Side chains at the interface of a minibinder and a diamine N-acetyltransferase

The starting design was a 69-residue minibinder, modelled with two helices and nearby loops resting against a bacterial diamine N-acetyltransferase. All structures and binding effects described here were computed, and would need experiments to confirm them.

Target sequence: MLEEVKNYKLKHKNLKLIPITTKNYWEIGWLELKKEQEEFVGDNFKSMAYAYATVMEGKYAKAFGIYDGDESIGFLLIGHNSYSFEGCPKTLMHSYDLWRIMIDKDYQNIGYGKDAVKLAIDYILTFPDGEEDIITTSYVEGNECAKHIYESFGFKPNGDNYEDEITLVLKVK

Starting binder sequence: SELLAGDAIHEIAKANGVSGPLQRRFLRHLAQRGVDLFDPFSRVKDRVAELAYEVFEPEQARALEEGMR

Here is the predicted structure of the unmutated complex.
């Protein structure tokens, strides 16, 4: 189970996740996307605000800068139990969620994206807000890079799409 | 209106052609040296200008310092 995750070796061996604090949030907040990607991924400052709001409601969210040594190269945001509203797909309840992952425009297409997903999965598998059986993520239809990365770790579509967002599930138990 | 230090530094660095990675290195350095980027820029600008010489080549640091006036 999780053989693709377990067998994957980081291309950038010093890559790590550092929680967002008052010491790094400006640095991470100003990370940039390529212009054509800005439609797919929102502003990191907005994601940090959403994480704060989530926590104030008594729910789990965790935001990280992605670092290669001292270099900030990306951002990711993890949620838990995002699918708890009326009418939500039952198969997505009780999940950890990869809400956002972005790599700065100057560091794209050299393997950081796949490494970041691996680090996110490894973090989730510590079950920081309790054990769950699945990890969810999504990508916007047409984002072949994200699709390829997620599928390489064993993420599979489950049919619970919303408009042009394709929902993927990884079973971890 | 008075800009926060983090915003002002972003604008000044952009105006001077500072690369994204180098700008982020500078912001990290300022935070490590105890500059509160949430302070109004006017409160910290002399210290920021001084610390620019620890990160940038002298010519670039002088250009940034001049942009902070």
């Amino acid at each position: 189970m999780l053989e693709e995750v377990k067998n994957y070796k980081l291309k950038h061996k010093n890559l790590k996740l550092i929680p967002i604090t008052t010491k790094n949030y400006w640095e991470i907040g100003w990370l940039e996307l390529k212009k054509e990607q800005e439609e797919f991924v929102g502003d990191n400052f907005k994601s940090m605000a959403y994480a704060y709001a989530t926590v104030m409601e008594g729910k789990y969210a965790k935001a990280f800068g992605i670092y290669d040594g001292d270099e900030s190269i990306g951002f990711l945001l993890i949620g838990h139990n995002s699918y708890s509203f009326e009418g939500c797909p039952k198969t997505l309840m009780h999940s950890y969620d990869l809400w956002r992952i972005m790599i700065d425009k100057d560091y794209q297409n050299i393997g950081y994206g796949k490494d970041a997903v691996k680090l996110a999965i490894d973090y989730i598998l510590t079950f920081p807000d309790g054990e769950e059986d699945i990890i969810t993520t999504s990508y916007v239809e047409g984002n072949e890079c994200a699709k390829h990365i997620y599928e390489s770790f064993g993420f599979k579509p489950n049919g619970d799409n919303y408009e042009d967002e394709i929902t993927l599930v990884l079973k971890v138990k | 209106s008075e800009l926060l230090a983090g915003d002002a530094i972003h604008e000044i660095a952009k105006a001077n052609g500072v690369s994204g990675p180098l700008q982020r290195r500078f912001l990290r350095h300022l935070a490590q040296r105890g500059v509160d980027l949430f302070d109004p820029f006017s409160r910290v600008k002399d210290r920021v200008a001084e610390l620019a010489y620890e990160v940038f080549e002298p010519e670039q640091a002088r250009a940034l310092e001049e942009g902070m006036r």

Binder residues L4, D7, L27 and L37 gathered around W26 on a target helix, while H10, in the binder's first helix, lay against target W30. From the second helix, P21 reached target D106 and Y107, A31 touched target K23, and R24 and R28 formed salt bridges with target D104 and E27, respectively. Each candidate was made from the running best, initially this design, and compared with it.

The first candidate combined L4->Y, G6->A and R24->A, and showed reduced binding in the prediction. Binder L4 had rested on target W26, G6 had grazed W26 and W30, and R24 had lain against E27 and L31 while pairing with D104. The new model gave no reliable placement. Losing arginine's charge and reach was a plausible cause, although the three mutations could not be separated.

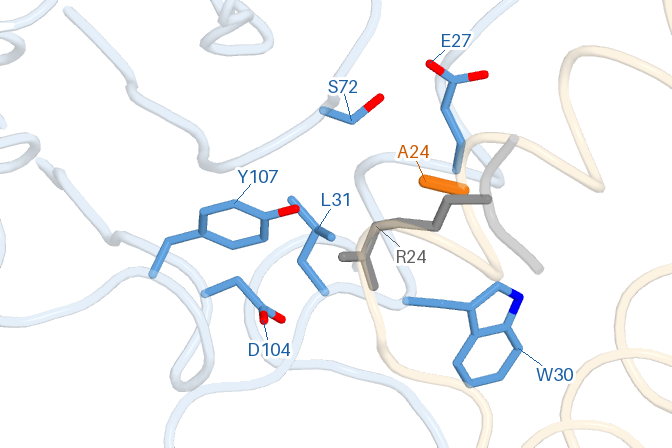
R24->A near target E27, L31 and D104, with the old side chain gray, the new one orange and target residues blue. Throughout, dashed lines are the polar contacts of just the one model drawn; the discussion ignores those that don't recur across predictions.

The L4->M and A31->S variant was predicted to keep about the affinity of the running best. Methionine, hydrophobic like leucine, preserved the loop's contact with target W26, while serine only brushed K23. The backbone of binder G6 gained a hydrogen bond to target W30, and R25 a salt bridge to target E71, but with no net advantage the starting design stayed.

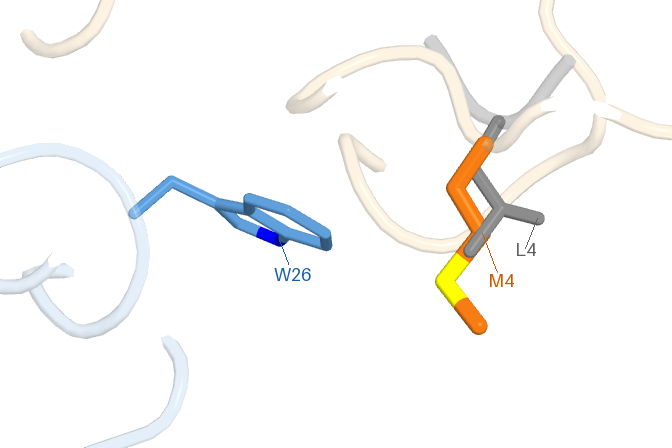
L4->M beside target W26.

As a result of A31->S alone, predicted affinity was neither appreciably gained nor lost. Alanine had touched target K23, but the serine variant could not be placed with confidence. The contacts therefore could not explain the tie, and the mutation was not kept.

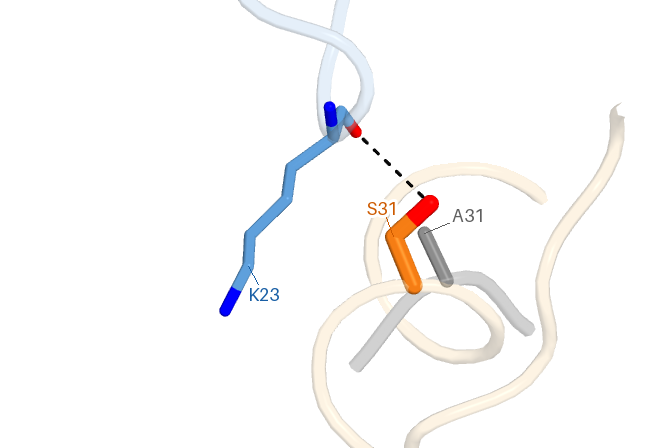
A31->S beside target K23.

With L27->A present, the binder's hold was predicted to tighten. Leucine in the second helix had leaned on target W26, whereas alanine met E27 and W30. Binder Q23 and R24 also gained contact with W30, and R24 hydrogen-bonded to the backbone of target S72. The smaller side chain probably let the helix settle more snugly, so removing bulk improved its neighbours' contacts. This candidate became the running best.

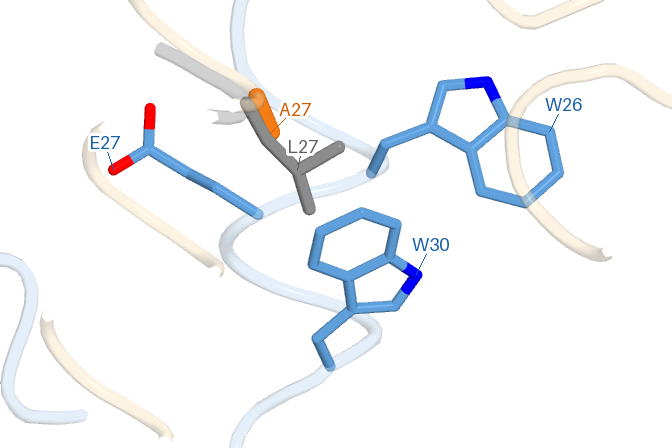
L27->A among target W26, E27 and W30.

The G6->Y variant showed greatly reduced binding in the prediction. Glycine in the first helix had only skimmed target W26 and W30, and with tyrosine no dependable binding arrangement emerged. A large ring probably did not fit so near the tryptophans.

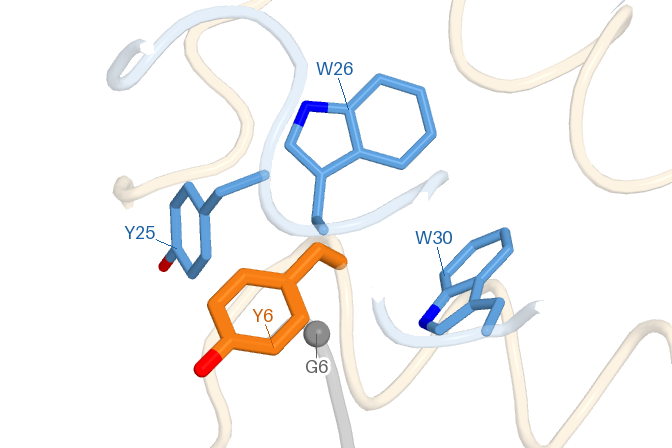
G6->Y near target Y25, W26 and W30.

The R28->V variant was expected to lose much of its affinity. In the running best, this arginine lay against target E27, Y67 and D70, formed salt bridges with both acids and hydrogen-bonded to the D70 backbone. The valine variant had no trustworthy placement. Short, uncharged and less suited to a helix, valine presumably could not replace that network.

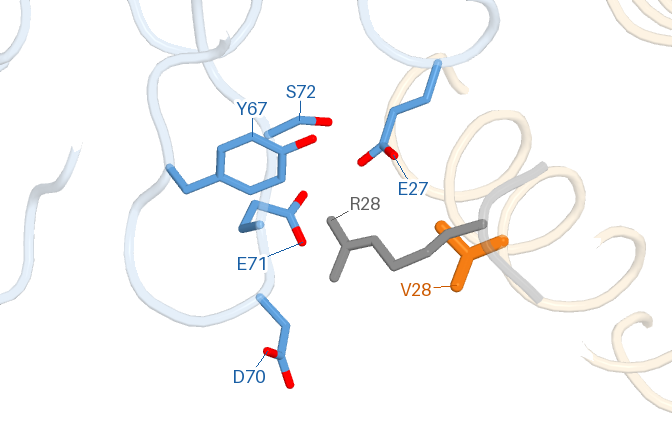
R28->V facing target E27, Y67 and D70.

As a result of D7->E, L22->K and A31->S together, predicted affinity was lost. Binder position 7 still touched target W26, position 22 made no lasting target contact with either side chain, and S31 hydrogen-bonded to the backbone of target K23. These contacts did not explain the decline.

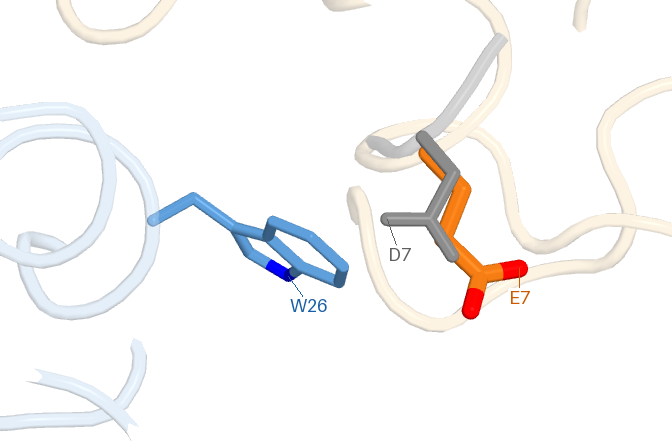
D7->E beside target W26.

With L4->M and R24->K present, the modelled hold loosened sharply, and the binder's position became uncertain. L4 had contacted target W26, while R24 had lain across E27, W30 and L31, hydrogen-bonded to S72 and paired with D104. Since L4->M had been tolerated earlier, suspicion fell on lysine. It keeps the positive charge but lacks arginine's flat guanidinium group, which can donate hydrogen bonds in several directions.

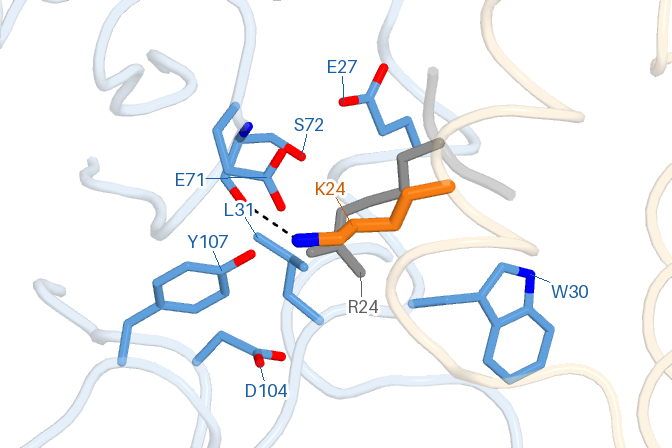
R24->K among target E27, W30, L31, S72 and D104.

The S1->R and D7->E variant showed weaker predicted binding. Binder position 1 had no persistent target contact before or after, and glutamate met target W26 as aspartate had. Binder I9 gained contact with target W30, while R28 lost contact with Y67. Both candidates containing D7->E had fared worse, which cast doubt on it, although it was never tested alone.

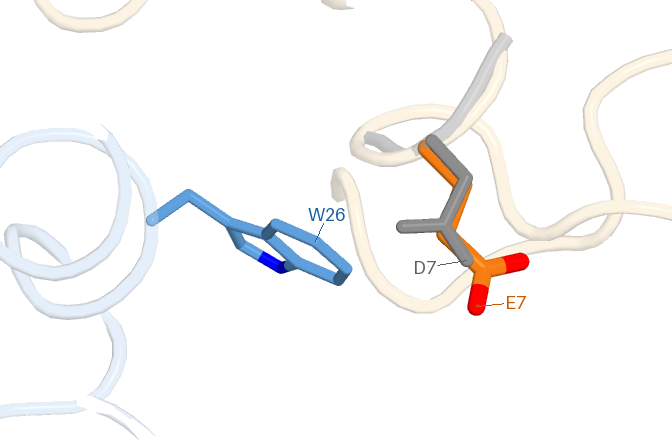
D7->E next to target W26.

The L37->K variant was predicted to lose affinity heavily. This loop leucine had rested against target W26, and lysine left the complex without a convincing arrangement. Placing a charge where a hydrophobic side chain had covered the ring was probably costly, because charged groups resist giving up their surrounding water.

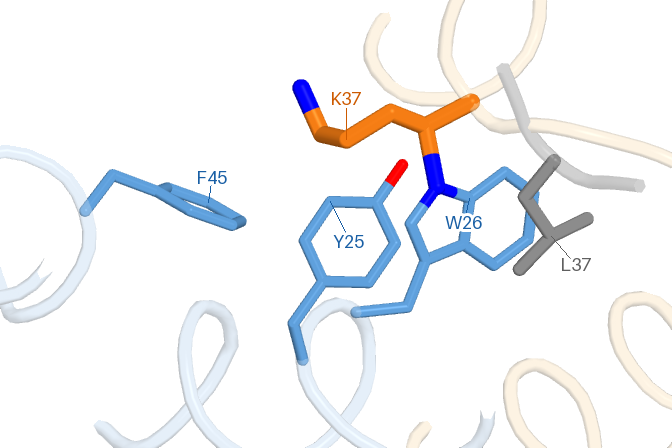
L37->K near target Y25, W26 and F45.

As a result of K14->V and F38->K, much of the computed affinity was lost, and no reliable placement remained. Binder K14 had only grazed target E32, and F38 had lightly touched Y25 and W26. One mutation removed a positive charge near an acid, and the other put a charge near aromatic rings. Either could have mattered, as could a disturbance of the binder's own fold.

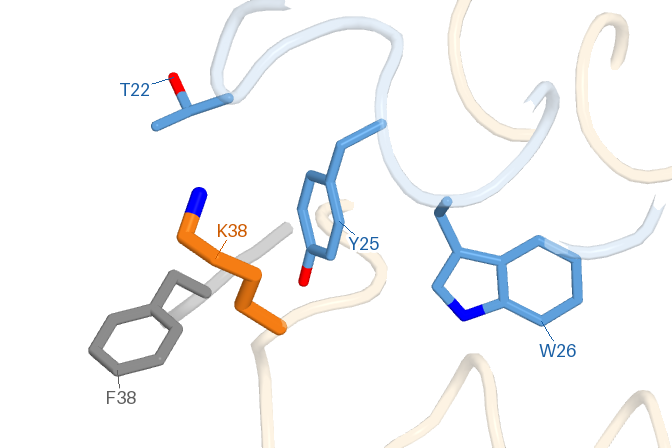
F38->K near target T22, Y25 and W26.

With R25->D and L37->F present, the hold was predicted to loosen greatly. Binder R25 had formed a salt bridge with target E71, and L37 had touched W26, but the new complex could not be modelled confidently. Aspartate would be expected to repel E71, whereas phenylalanine preserved the loop's hydrophobic character. Charge reversal was thus the likelier cause, though the pair did not isolate it.

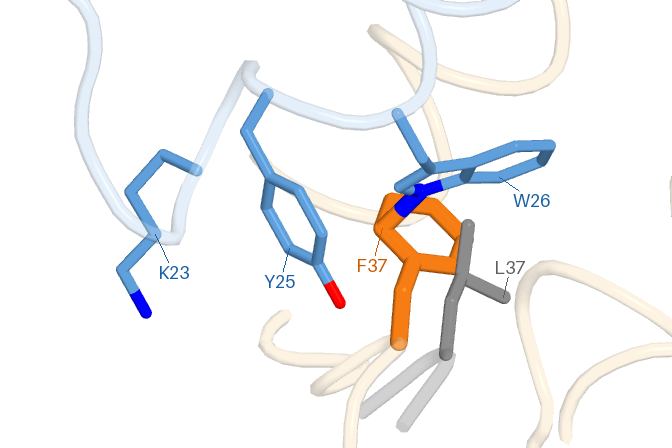
L37->F near target K23, Y25 and W26.

The L37->Q variant showed far weaker binding in the prediction. Leucine's contact with target W26 gave way to an uncertain placement. Glutamine is polar but neutral, so this result, taken with that for lysine, suggested that the position needed a hydrophobic surface, and that avoiding charge was not enough.

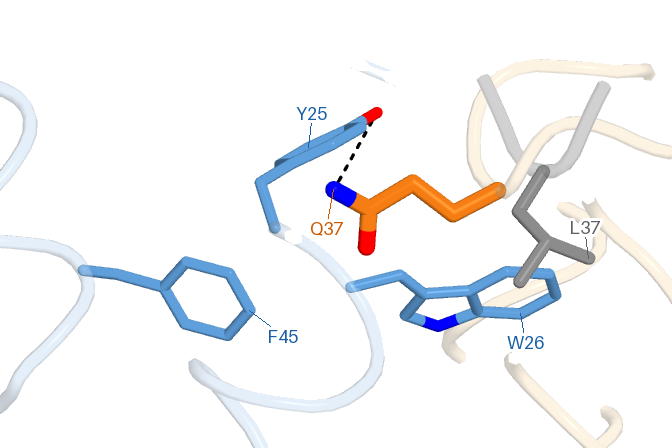
L37->Q near target Y25, W26 and F45.

The H10->R and A13->L variant was predicted to gain a great deal of affinity. Arginine retained histidine's contact with target W30, adding a hydrogen bond to its backbone and a salt bridge with E32. Leucine reached W30, where alanine had made no regular target contact. Binder K14 also paired with E32, although R28 lost contact with target Y67. The first helix now covered the ring and complemented the nearby acid, which probably explained the gain, though neither mutation could claim it alone. Both entered the running best.

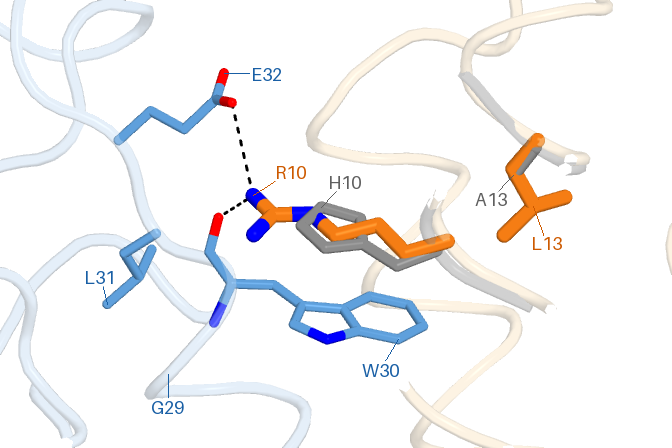
H10->R and A13->L beside target W30, L31 and E32.

As a result of G6->A, A31->S and L37->F, predicted affinity was gained. Alanine rested on target W26, which glycine had only skimmed, and serine kept the contact with K23. Phenylalanine spanned W26 and W30, where leucine had reached only W26. Binder A27 and F38 also settled against W26, and R28 gained a salt bridge with D70, while L4 and D7 left W26 and A27 left target E27.

Better coverage of the tryptophans was a plausible reason, and all three mutations entered the running best without separate credit. G6->A and L37->F had each appeared in a poorer candidate, so those earlier losses probably reflected their partner mutations or the different background.

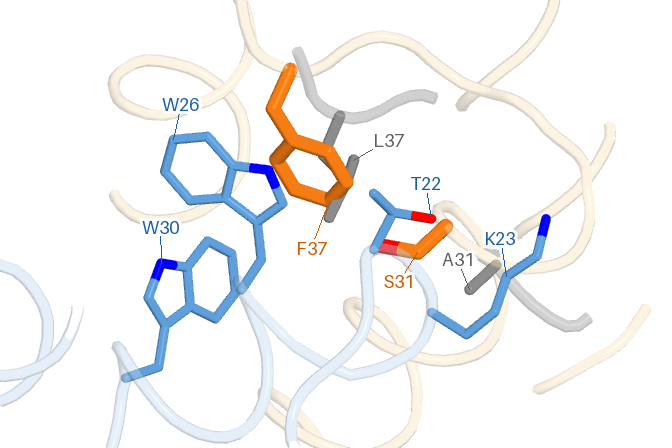
L37->F and A31->S near target K23, W26 and W30.

With R10->L and R28->K present, the modelled hold loosened sharply, leaving no credible placement. Binder R10 had engaged target W30 and E32, and R28 had bridged E27 and D70. Leucine could supply neither R10's salt bridge nor its hydrogen bond, and lysine may have lacked the geometry to hold both acids. Their separate costs remained unknown.

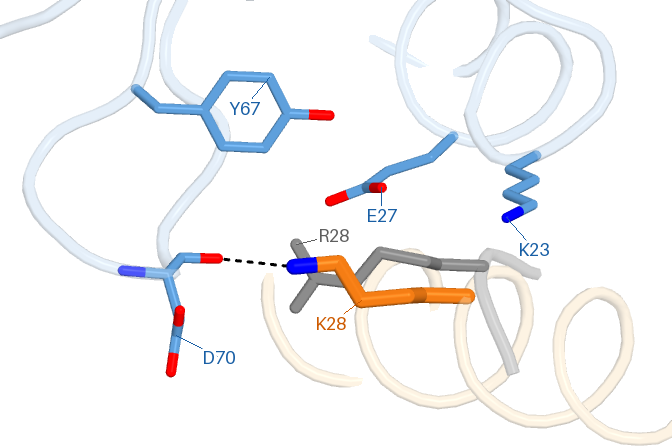
R28->K facing target K23, E27, Y67 and D70.

The R25->H and F37->V variant showed greatly reduced binding in the prediction. Histidine lost arginine's salt bridge with target E71 and only brushed D70. Valine touched target Y25 and W26 but did not reach W30, and binder F38 slipped off W26. Binder I9 and L30 gained contact with W26, and R10 with E32, yet these apparently did not offset the lost charge pairing and aromatic coverage. Neither mutation was kept.

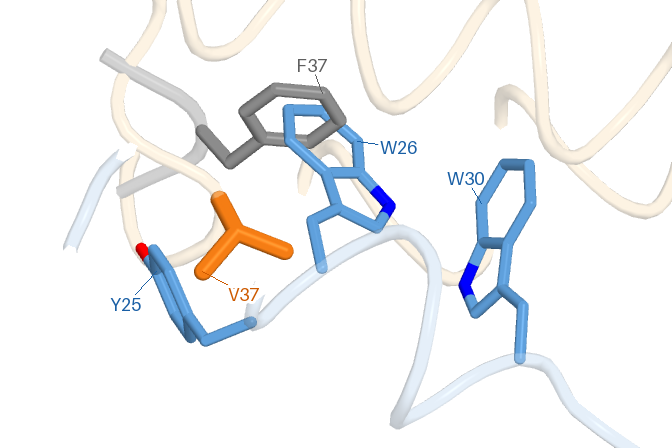
F37->V near target Y25, W26 and W30.

The best design overall therefore carried G6->A, H10->R, A13->L, L27->A, A31->S and L37->F. It was predicted to bind far better than the starting design, with a confidently modelled interface.

Final binder sequence: SELLAADAIREILKANGVSGPLQRRFARHLSQRGVDFFDPFSRVKDRVAELAYEVFEPEQARALEEGMR

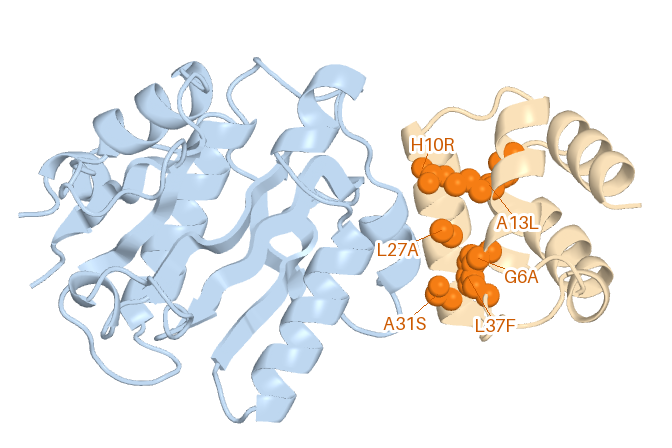
The whole final complex, with the target pale blue, the binder pale orange and side chains that differ from the start as orange spheres.

The predictions favored a binder that covered target W26 and W30 with hydrophobic side chains of the right size. Small alanines suited binder positions 6 and 27, leucine at 13 reached W30, and phenylalanines at 37 and 38 covered W26, with F37 extending to W30. Binder Q23 added contact with W30, while P21 and S31 met target Y107 and K23. Serine at 31 had shown no advantage by itself.

Around the tryptophans, the predictions favored positive side chains facing the target's acids: R10 and K14 for E32, R24 for D104, R25 for E71, and R28 for E27 and D70. The clearest things to avoid were tyrosine at binder position 6, the bulkier leucine at 27, valine at 28, and lysine or glutamine at 37. Evidence from combined mutations also argued, less directly, against glutamate at 7 and against replacing these arginines, even with lysine at 24 or 28.